# A minibinder against a Pseudoxanthomonas tail terminator

The target is a tail terminator protein from Pseudoxanthomonas, or possibly one domain of it. The site is mostly loops, with several positively charged side chains, and the binder has 92 residues.

Target sequence: MASPRTVLLQAVEACLARIQVADGYRTDVGSDVTLEPAPALASEKPIGLLTVVWLRQERPVDSAVLRTHRLTTFRVVAKIPADMDEAQERVDALVSDIERALDGQQAEFPPRYSAPVYQFAEPLAAEPEAGYVGAAVTFTSNIPKQ

Starting binder: SSNFDPSPFFGDEVFKYIEIEVDYSDFGVPDDDDSIDKFFEYIESEIDKNFPGAPFLLFEIAPKVLGTFVKEEDLEDVVKLLKKLGLRIIGV

Structure prediction before any mutation:
Amino acid sequence: MASPRTVLLQAVEACLARIQVADGYRTDVGSDVTLEPAPALASEKPIGLLTVVWLRQERPVDSAVLRTHRLTTFRVVAKIPADMDEAQERVDALVSDIERALDGQQAEFPPRYSAPVYQFAEPLAAEPEAGYVGAAVTFTSNIPKQ
Amino acid sequence: SSNFDPSPFFGDEVFKYIEIEVDYSDFGVPDDDDSIDKFFEYIESEIDKNFPGAPFLLFEIAPKVLGTFVKEEDLEDVVKLLKKLGLRIIGV
């Protein structure tokens, strides 16, 4: 049986998979979402690649859920090939689509999981020869402790 | 607490609050955290069985006073279930 942390990441992946221009988003990046923490970016993926990882789990702030839940921080990492035209605009579109797909979106999550709450977005550190640029978008959710 | 906002668990669903008074000894539950946690798991499991996929929360407001948030459409049926389980409804 999958842990609540795994269930959370799978639900997030499913939400992100809905990012399609046909559904009103800026990009089609929903076709390229993975739970692998350090996936290789193929040069033939001009839209980009998203991965989802959890970062930490801590006691909830709200006492109402303290006995039953854990406050869980997770991150969506978006990468595109560094040599793409208009790279800053493309990364901005990905960040916007990620926030829209997740922030406050409870209906896509299992019962007793809270809708993700946007915390912040930050650019990925510039690394020479990395071959990609991108951003990370951080969220929290209260999820069952088990 | 009275300031708790359950809306992140319910999305756009309209939710209602049920207040419950519980005497744990009526259920054979010792007054320790582990036993009370198992009692919460039991009640939550019963709600899940009868309302599959429905959002809800169960929490302790004060010693022996529980609160639960449920979908508005489930309210009447959840009240019936809680009474069937032997819980005393003190507020709706």
């Amino acid at each position: 049986m999958a842990s609540p942390r795994t269930v959370l990441l799978q639900a997030v992946e499913a939400c992100l998979a809905r990012i399609q221009v046909a559904d009103g988003y800026r990009t089609d990046v929903g076709s390229d979402v993975t739970l692998e923490p350090a996936p290789a970016l193929a040069s033939e993926k001009p839209i980009g690649l998203l991965t989802v990882v959890w970062l930490r789990q801590e006691r909830p702030v709200d006492s109402a859920v303290l006995r039953t839940h854990r406050l869980t921080t997770f991150r969506v990492v978006a990468k595109i090939p560094a040599d793409m035209d208009e790279a800053q605009e493309r990364v901005d579109a990905l960040v916007s689509d990620i926030e829209r797909a997740l922030d406050g979106q409870q209906a896509e999550f299992p019962p007793r999981y809270s809708a993700p709450v946007y915390q912040f977005a930050e650019p990925l550190a510039a690394e020479p020869e990395a071959g990609y640029v991108g951003a990370a978008v951080t969220f929290t959710s209260n999820i069952p402790k088990q | 607490s009275s300031n708790f906002d359950p809306s992140p668990f319910f999305g756009d669903e309209v939710f209602k609050y049920i207040e419950i008074e519980v005497d744990y000894s009526d259920f054979g539950v010792p007054d320790d955290d582990d036993s009370i946690d198992k009692f919460f798991e039991y009640i939550e499991s019963e709600i899940d069985k009868n309302f599959p996929g429905a959002p809800f929360l169960l929490f302790e407001i004060a010693p022996k006073v529980l609160g639960t948030f449920v979908k508005e459409e489930d309210l009447e049926d959840v009240v019936k279930l809680l009474k069937k389980l032997g819980l005393r409804i003190i507020g709706v």

All structures are predictions, and each effect is judged from a model's rating of the interface, with nothing measured in the lab. Each design is made from and compared with the reference, the best design so far. Residues belong to the binder unless marked as the target's.

## Pro8Asp and Phe10Val

With aspartate in place of Pro8 and valine in place of Phe10, the design scores far below the starting binder. In the reference, loop residue Pro8 forms a backbone hydrogen bond with target Ala115, and Phe10 grazes target Gln106. The variant cannot be placed reliably; losing proline's rigidity and the aromatic ring may loosen this loop.

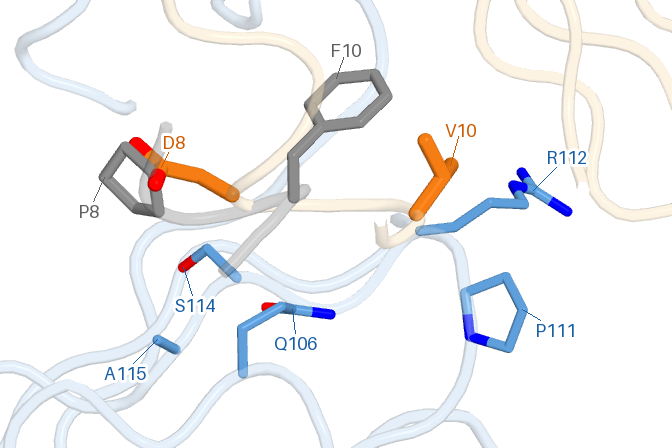
Pro8Asp and Phe10Val near target Gln106 and Ala115, with old side chains gray, new ones orange and target residues blue. In every panel, a dashed line is a polar contact in that particular model; only those that persist from model to model count as bonds in the text.

## Asp37Tyr, Gly53Phe and Phe59Gln

Tyrosine in place of Asp37, phenylalanine in place of Gly53 and glutamine in place of Phe59 make predicted binding much weaker. Asp37, on the first helix, forms salt bridges with target Arg67 and Lys145, which neutral tyrosine cannot do. Gly53 skims target Pro111, and Phe59 rests on target Ala64. No dependable pose emerges to separate the effects.

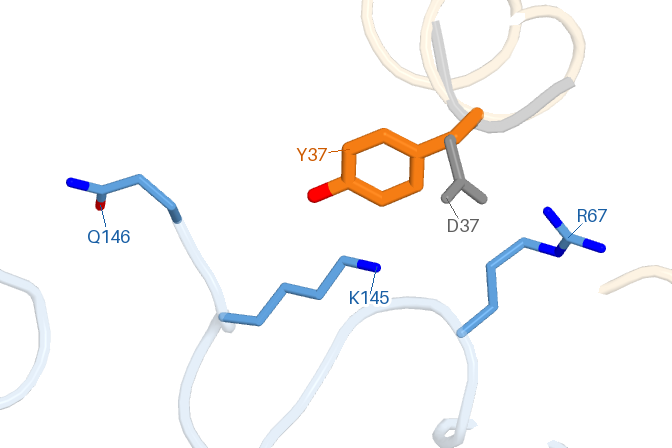
Asp37Tyr, laid onto the reference pose, near target Arg67 and Lys145.

## Phe40Leu and Glu60Asp

Leucine in place of Phe40 and aspartate in place of Glu60 score below the reference. Phe40 lies against target Arg67 and Thr68, while Glu60, on the second strand, pairs with that arginine. The smaller replacements may fall short, though their placement is uncertain.

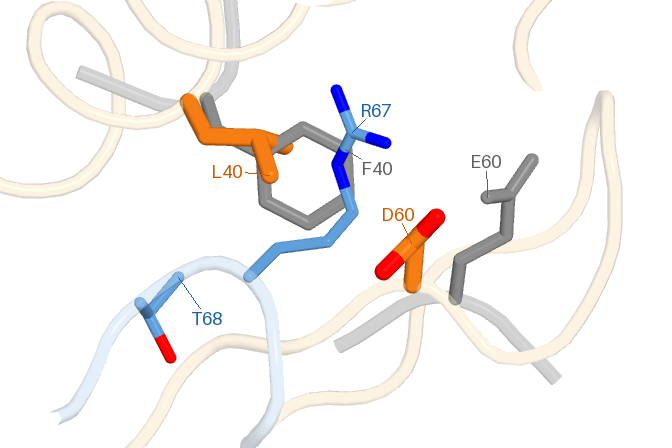
Phe40Leu and Glu60Asp beside target Arg67 and Thr68.

## Leu57Ile

Isoleucine in place of Leu57 is predicted to stabilize the complex, and this design becomes the reference. Leucine only brushes target His69, whereas isoleucine packs against it. Branching next to the backbone suits strands, which may also help here.

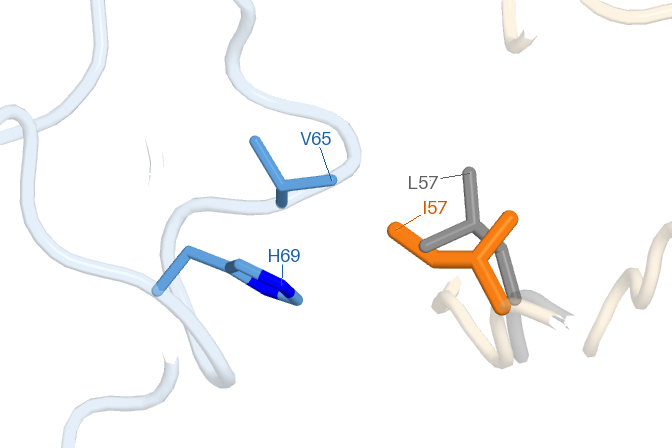
Leu57Ile near target Val65 and His69.

## Phe15Asp, Ile36Lys and Leu58Val

Predicted binding is much stronger with aspartate in place of Phe15, lysine in place of Ile36 and valine in place of Leu58. All three are carried forward.

Position 15 makes no lasting target contact before or after. Lys36 leans on target Arg67 as isoleucine did, despite their like charges. Leu58 hardly meets target Thr68, but Val58 hydrogen-bonds to it through the backbone. Glu60 gains a backbone bond with target Ala64, and Phe9 packs against target Asn142. Glu44 shifts its packing from target Arg112 to target Thr68, and Asp48 loses a salt bridge to that arginine. A better-seated second strand could explain the gain, but no substitution can be credited alone.

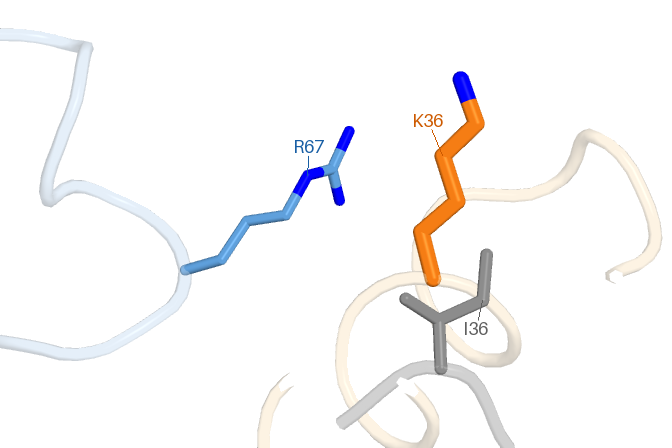
Ile36Lys beside target Arg67.

## Ala54Met

Methionine in place of Ala54 scores level with the reference and is not kept. Alanine's marginal contact with target Pro111 disappears, and Glu41 gains a salt bridge to target Lys145. This loop position appears peripheral.

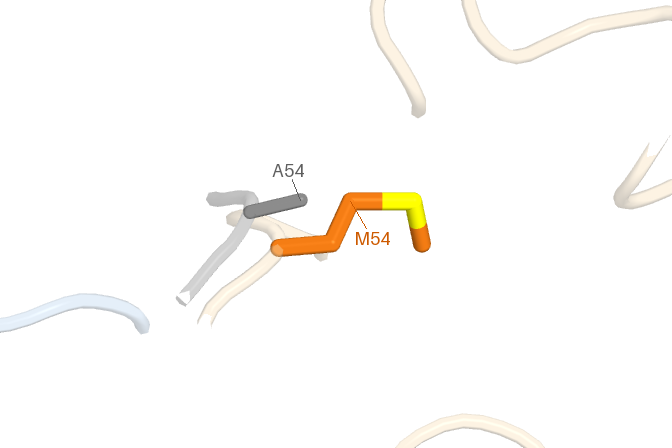
Ala54Met, with no target residue close enough to draw.

## Asp33Glu, Asp37Glu and Ile57Tyr

Glutamates in place of Asp33 and Asp37, with tyrosine in place of Ile57, are predicted to destabilize the complex greatly. In the reference, both aspartates pair with target Arg67, and Ile57 meets target His69. All three replacements are larger and may fit poorly, but there is no reliable pose to inspect.

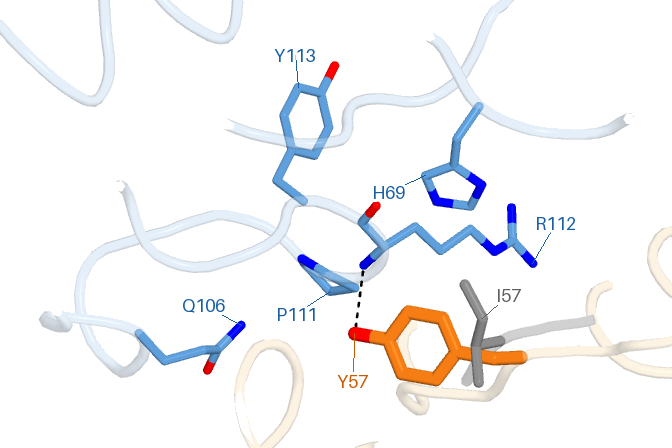
Ile57Tyr near target His69 and Arg112.

## Asp33Glu and Asp37Glu

Glutamates in place of Asp33 and Asp37 alone also score far below the reference, so the previous drop does not require the tyrosine. Glu33 keeps its salt bridge to target Arg67. Glu37 still touches that arginine but pairs only with target Lys145. The charges are unchanged, which suggests that the extra methylene misplaces a carboxylate.

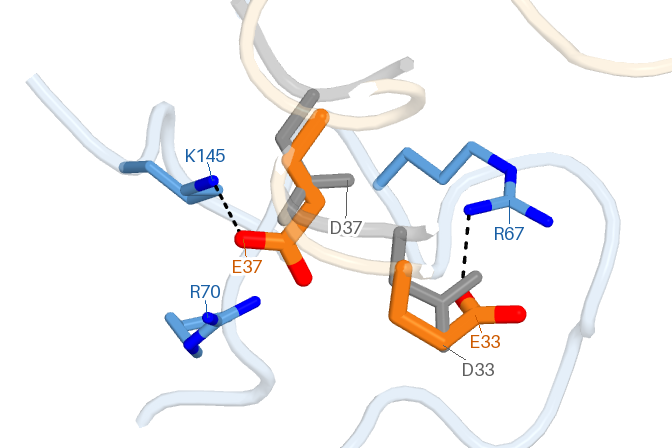
Asp33Glu and Asp37Glu near target Arg67 and Lys145.

## Phe40Trp and Glu41Asp

With tryptophan in place of Phe40 and aspartate in place of Glu41, predicted binding is far weaker. Trp40 retains target Thr68 but loses target Arg67, and Glu60 stops packing against that arginine. Asp41 trades a faint contact with target Lys145 for a hydrogen bond to target Gln146, while Pro55 settles on target Pro111. These gains apparently cannot offset the looser packing around the arginine.

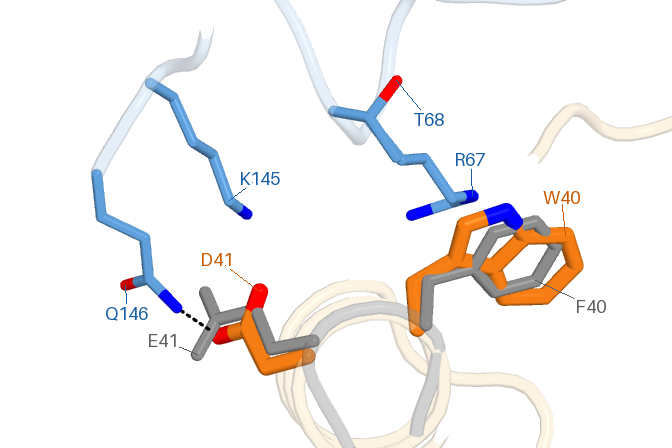
Phe40Trp and Glu41Asp near target Arg67, Thr68, Lys145 and Gln146.

## Glu60Tyr

Tyrosine in place of Glu60 scores below the reference. The backbone bond to target Ala64 survives, and the ring packs there, but the salt bridge and packing with target Arg67 vanish. Although Glu41 gains a bridge to target Lys145, this single substitution suggests that the arginine needs an acidic partner here.

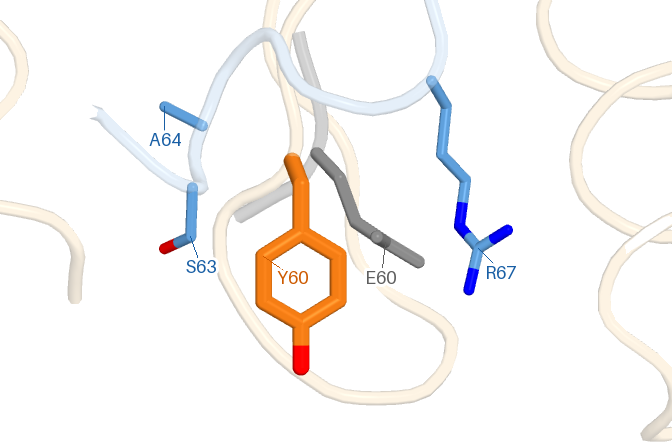
Glu60Tyr near target Ala64 and Arg67.

## Val58Ile, Pro63Lys and Val65Lys

Isoleucine in place of Val58, with lysines in place of Pro63 and Val65, weakens predicted binding sharply. Position 58 loses its backbone bond to target Thr68, Ile57 leaves target His69, and Glu44's packing returns from target Thr68 to target Arg112. Positions 63 and 65 have no persistent target contact in either design. The larger isoleucine may unseat the strand, or the lysines may disturb the fold.

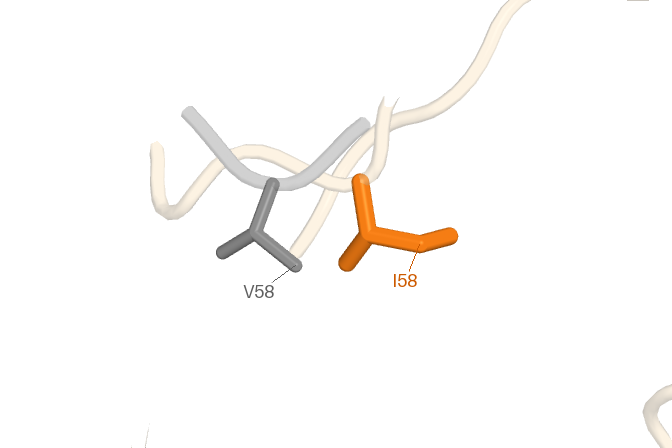
Val58Ile, with no target residue within drawing range.

## Phe10Ala

The design with alanine in place of Phe10 scores far below the reference. Both residues only graze target Gln106, and Glu41 even gains a salt bridge to target Lys145, so the contacts do not explain the drop. The ring may support the binder's own loop, which would also fit the earlier valine design.

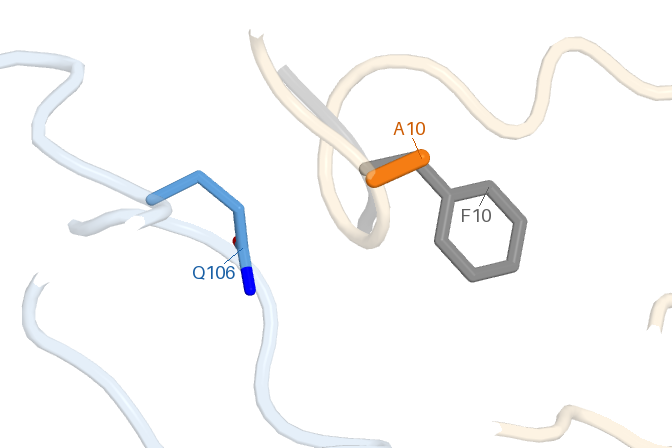
Phe10Ala beside target Gln106.

## Asp37Glu, Glu44Tyr and Val58Ala

Glutamate in place of Asp37, tyrosine in place of Glu44 and alanine in place of Val58 are predicted to destabilize the complex severely. The variant has no trustworthy pose. The substitutions touch Asp37's two salt bridges, Glu44's bridge to target Arg112 and the strand's bond to target Thr68, and any could matter.

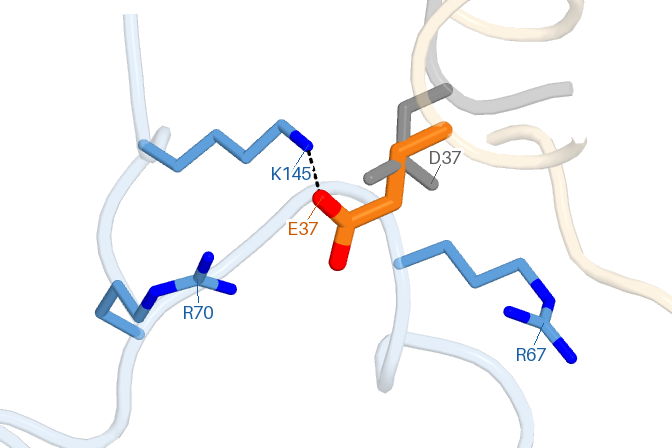
Asp37Glu near target Arg67 and Lys145.

## Glu41Lys and Pro55Asn

Lysine in place of Glu41 and asparagine in place of Pro55 score above the reference, and both are carried forward. Glu41 hardly reaches target Lys145, whereas Lys41 hydrogen-bonds to its backbone. Pro55 only skims target Pro111, whereas Asn55 packs there and bonds to the backbone of target Arg112. Both new side chains can donate hydrogen bonds to exposed carbonyls, a plausible source of the gain, though neither is tested alone.

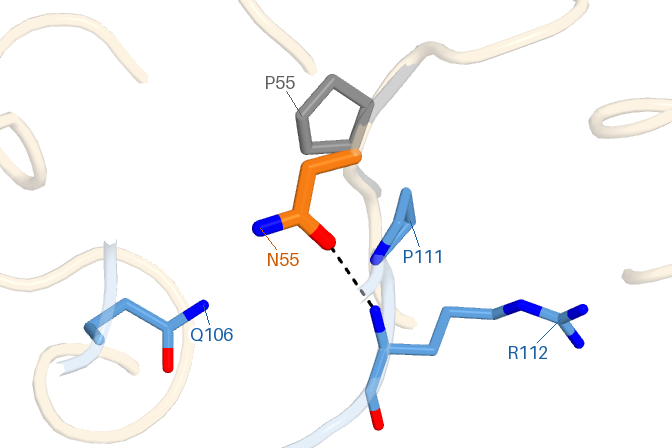
Pro55Asn beside target Pro111 and Arg112.

## Pro8Ile, Asp37Leu and Phe56Leu

Predicted binding is much weaker with isoleucine in place of Pro8 and leucines in place of Asp37 and Phe56. The variant's position is unresolved. Leu37 cannot form salt bridges, Leu56 lacks the ring that lay against target Arg112, and Ile8 may loosen the loop bonded to target Ala115.

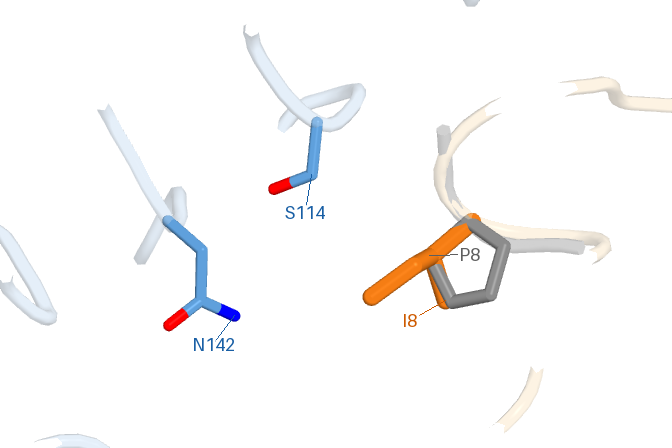
Pro8Ile near target Ser114 and Asn142.

## Asp37Glu, Phe40Ile and Asn55Pro

Glutamate in place of Asp37, isoleucine in place of Phe40 and proline in place of Asn55 score far below the reference. Positions 37 and 40 both lose target Arg67, keeping target Lys145 and Thr68 respectively. Proline cannot make asparagine's bond to target Arg112. Ile57 gains packing on that residue, but Phe9 leaves target Asn142, and Glu44 and Val58 lose their contacts with target Thr68, suggesting a wider shift.

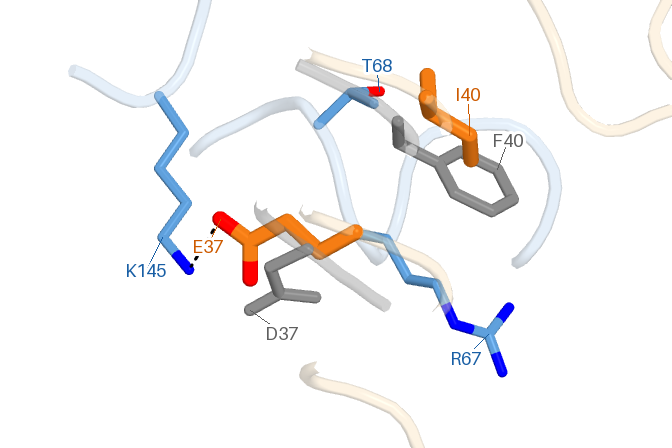
Asp37Glu and Phe40Ile near target Arg67, Thr68 and Lys145.

## Phe40Thr and Glu44Trp

Threonine in place of Phe40 and tryptophan in place of Glu44 are predicted to destabilize the complex substantially. Small Thr40 scarcely reaches target Arg67 and Thr68. Trp44 spreads over target Thr68, His69 and Arg112 but gives up the salt bridge to the last, to which Ala54 gains a backbone bond. The added contacts seem a poor exchange for the lost ring and charge.

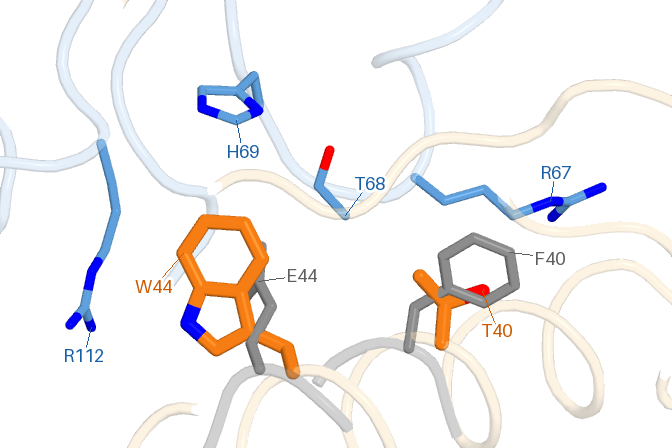
Phe40Thr and Glu44Trp near target Arg67, Thr68, His69 and Arg112.

## Phe4His, Lys36Ser and Phe59Gln

With histidine in place of Phe4, serine in place of Lys36 and glutamine in place of Phe59, the design scores far below the reference. In the reference, both phenylalanines cover target Ala64, Phe4 also meets target Val65, and Lys36 flanks target Arg67. Polar replacements probably suit that greasy patch poorly, though no firm pose confirms it.

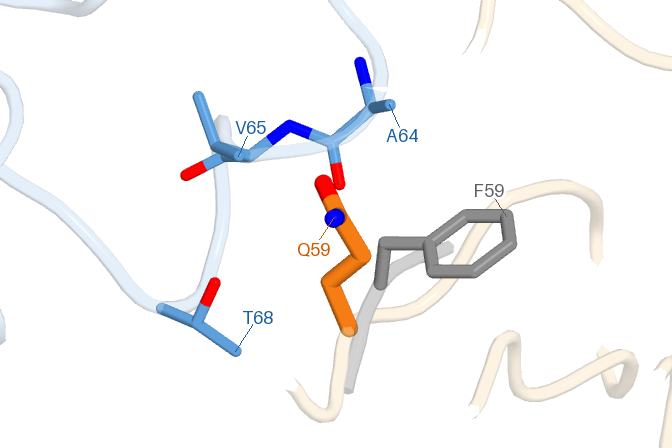
Phe59Gln near target Ala64, Val65 and Thr68.

## Asn55Gln and Val58Asp

Glutamine in place of Asn55 and aspartate in place of Val58 make predicted binding far weaker. Gln55 stays on target Pro111 but misses the backbone of target Arg112, perhaps through its extra length. Asp58 keeps the backbone bond to target Thr68, though aspartate generally suits strands poorly. Ile57 gains packing on target Arg112, while Asp37 and Glu44 lose theirs on target Arg67 and Thr68 respectively.

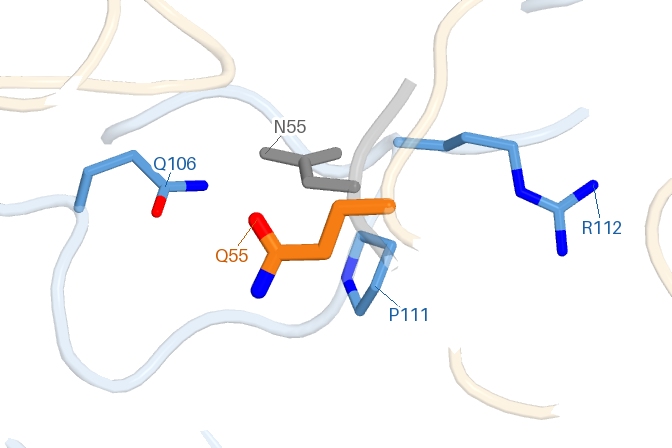
Asn55Gln near target Pro111 and Arg112.

## What this target wants from a binder

The best design carries Asp15, Lys36, Lys41, Asn55, Ile57 and Val58. It scores far above the start, with a confidently predicted interface.

Final binder: SSNFDPSPFFGDEVDKYIEIEVDYSDFGVPDDDDSKDKFFKYIESEIDKNFPGANFIVFEIAPKVLGTFVKEEDLEDVVKLLKKLGLRIIGV

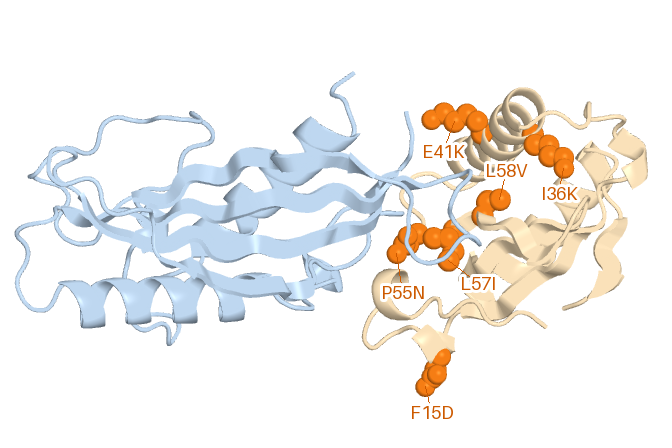
The final complex, with the target pale blue, the binder pale orange and side chains that differ from the start as orange spheres.

The predictions favor acids of matched length around the target's basic residues. Asp33, Asp37 and Glu60 pair with target Arg67, Asp37 also with target Lys145, and Glu44 with target Arg112. They favor phenylalanine at 40 against target Arg67 and Thr68, at 4 and 59 over target Ala64, and at 56 against target Arg112. Phe9, never varied, makes broad contacts between Pro8 and Phe10, both of which appear worth keeping.

Compact, branched Ile57 and Val58 suit the second strand, while Lys41 and Asn55 supply hydrogen bonds to the target's backbone. Much of this evidence comes from combined substitutions. Within that limit, the predictions argue against lengthening the two aspartates, removing the interface acids, resizing Phe40, or trimming Phe10 merely because it makes little contact.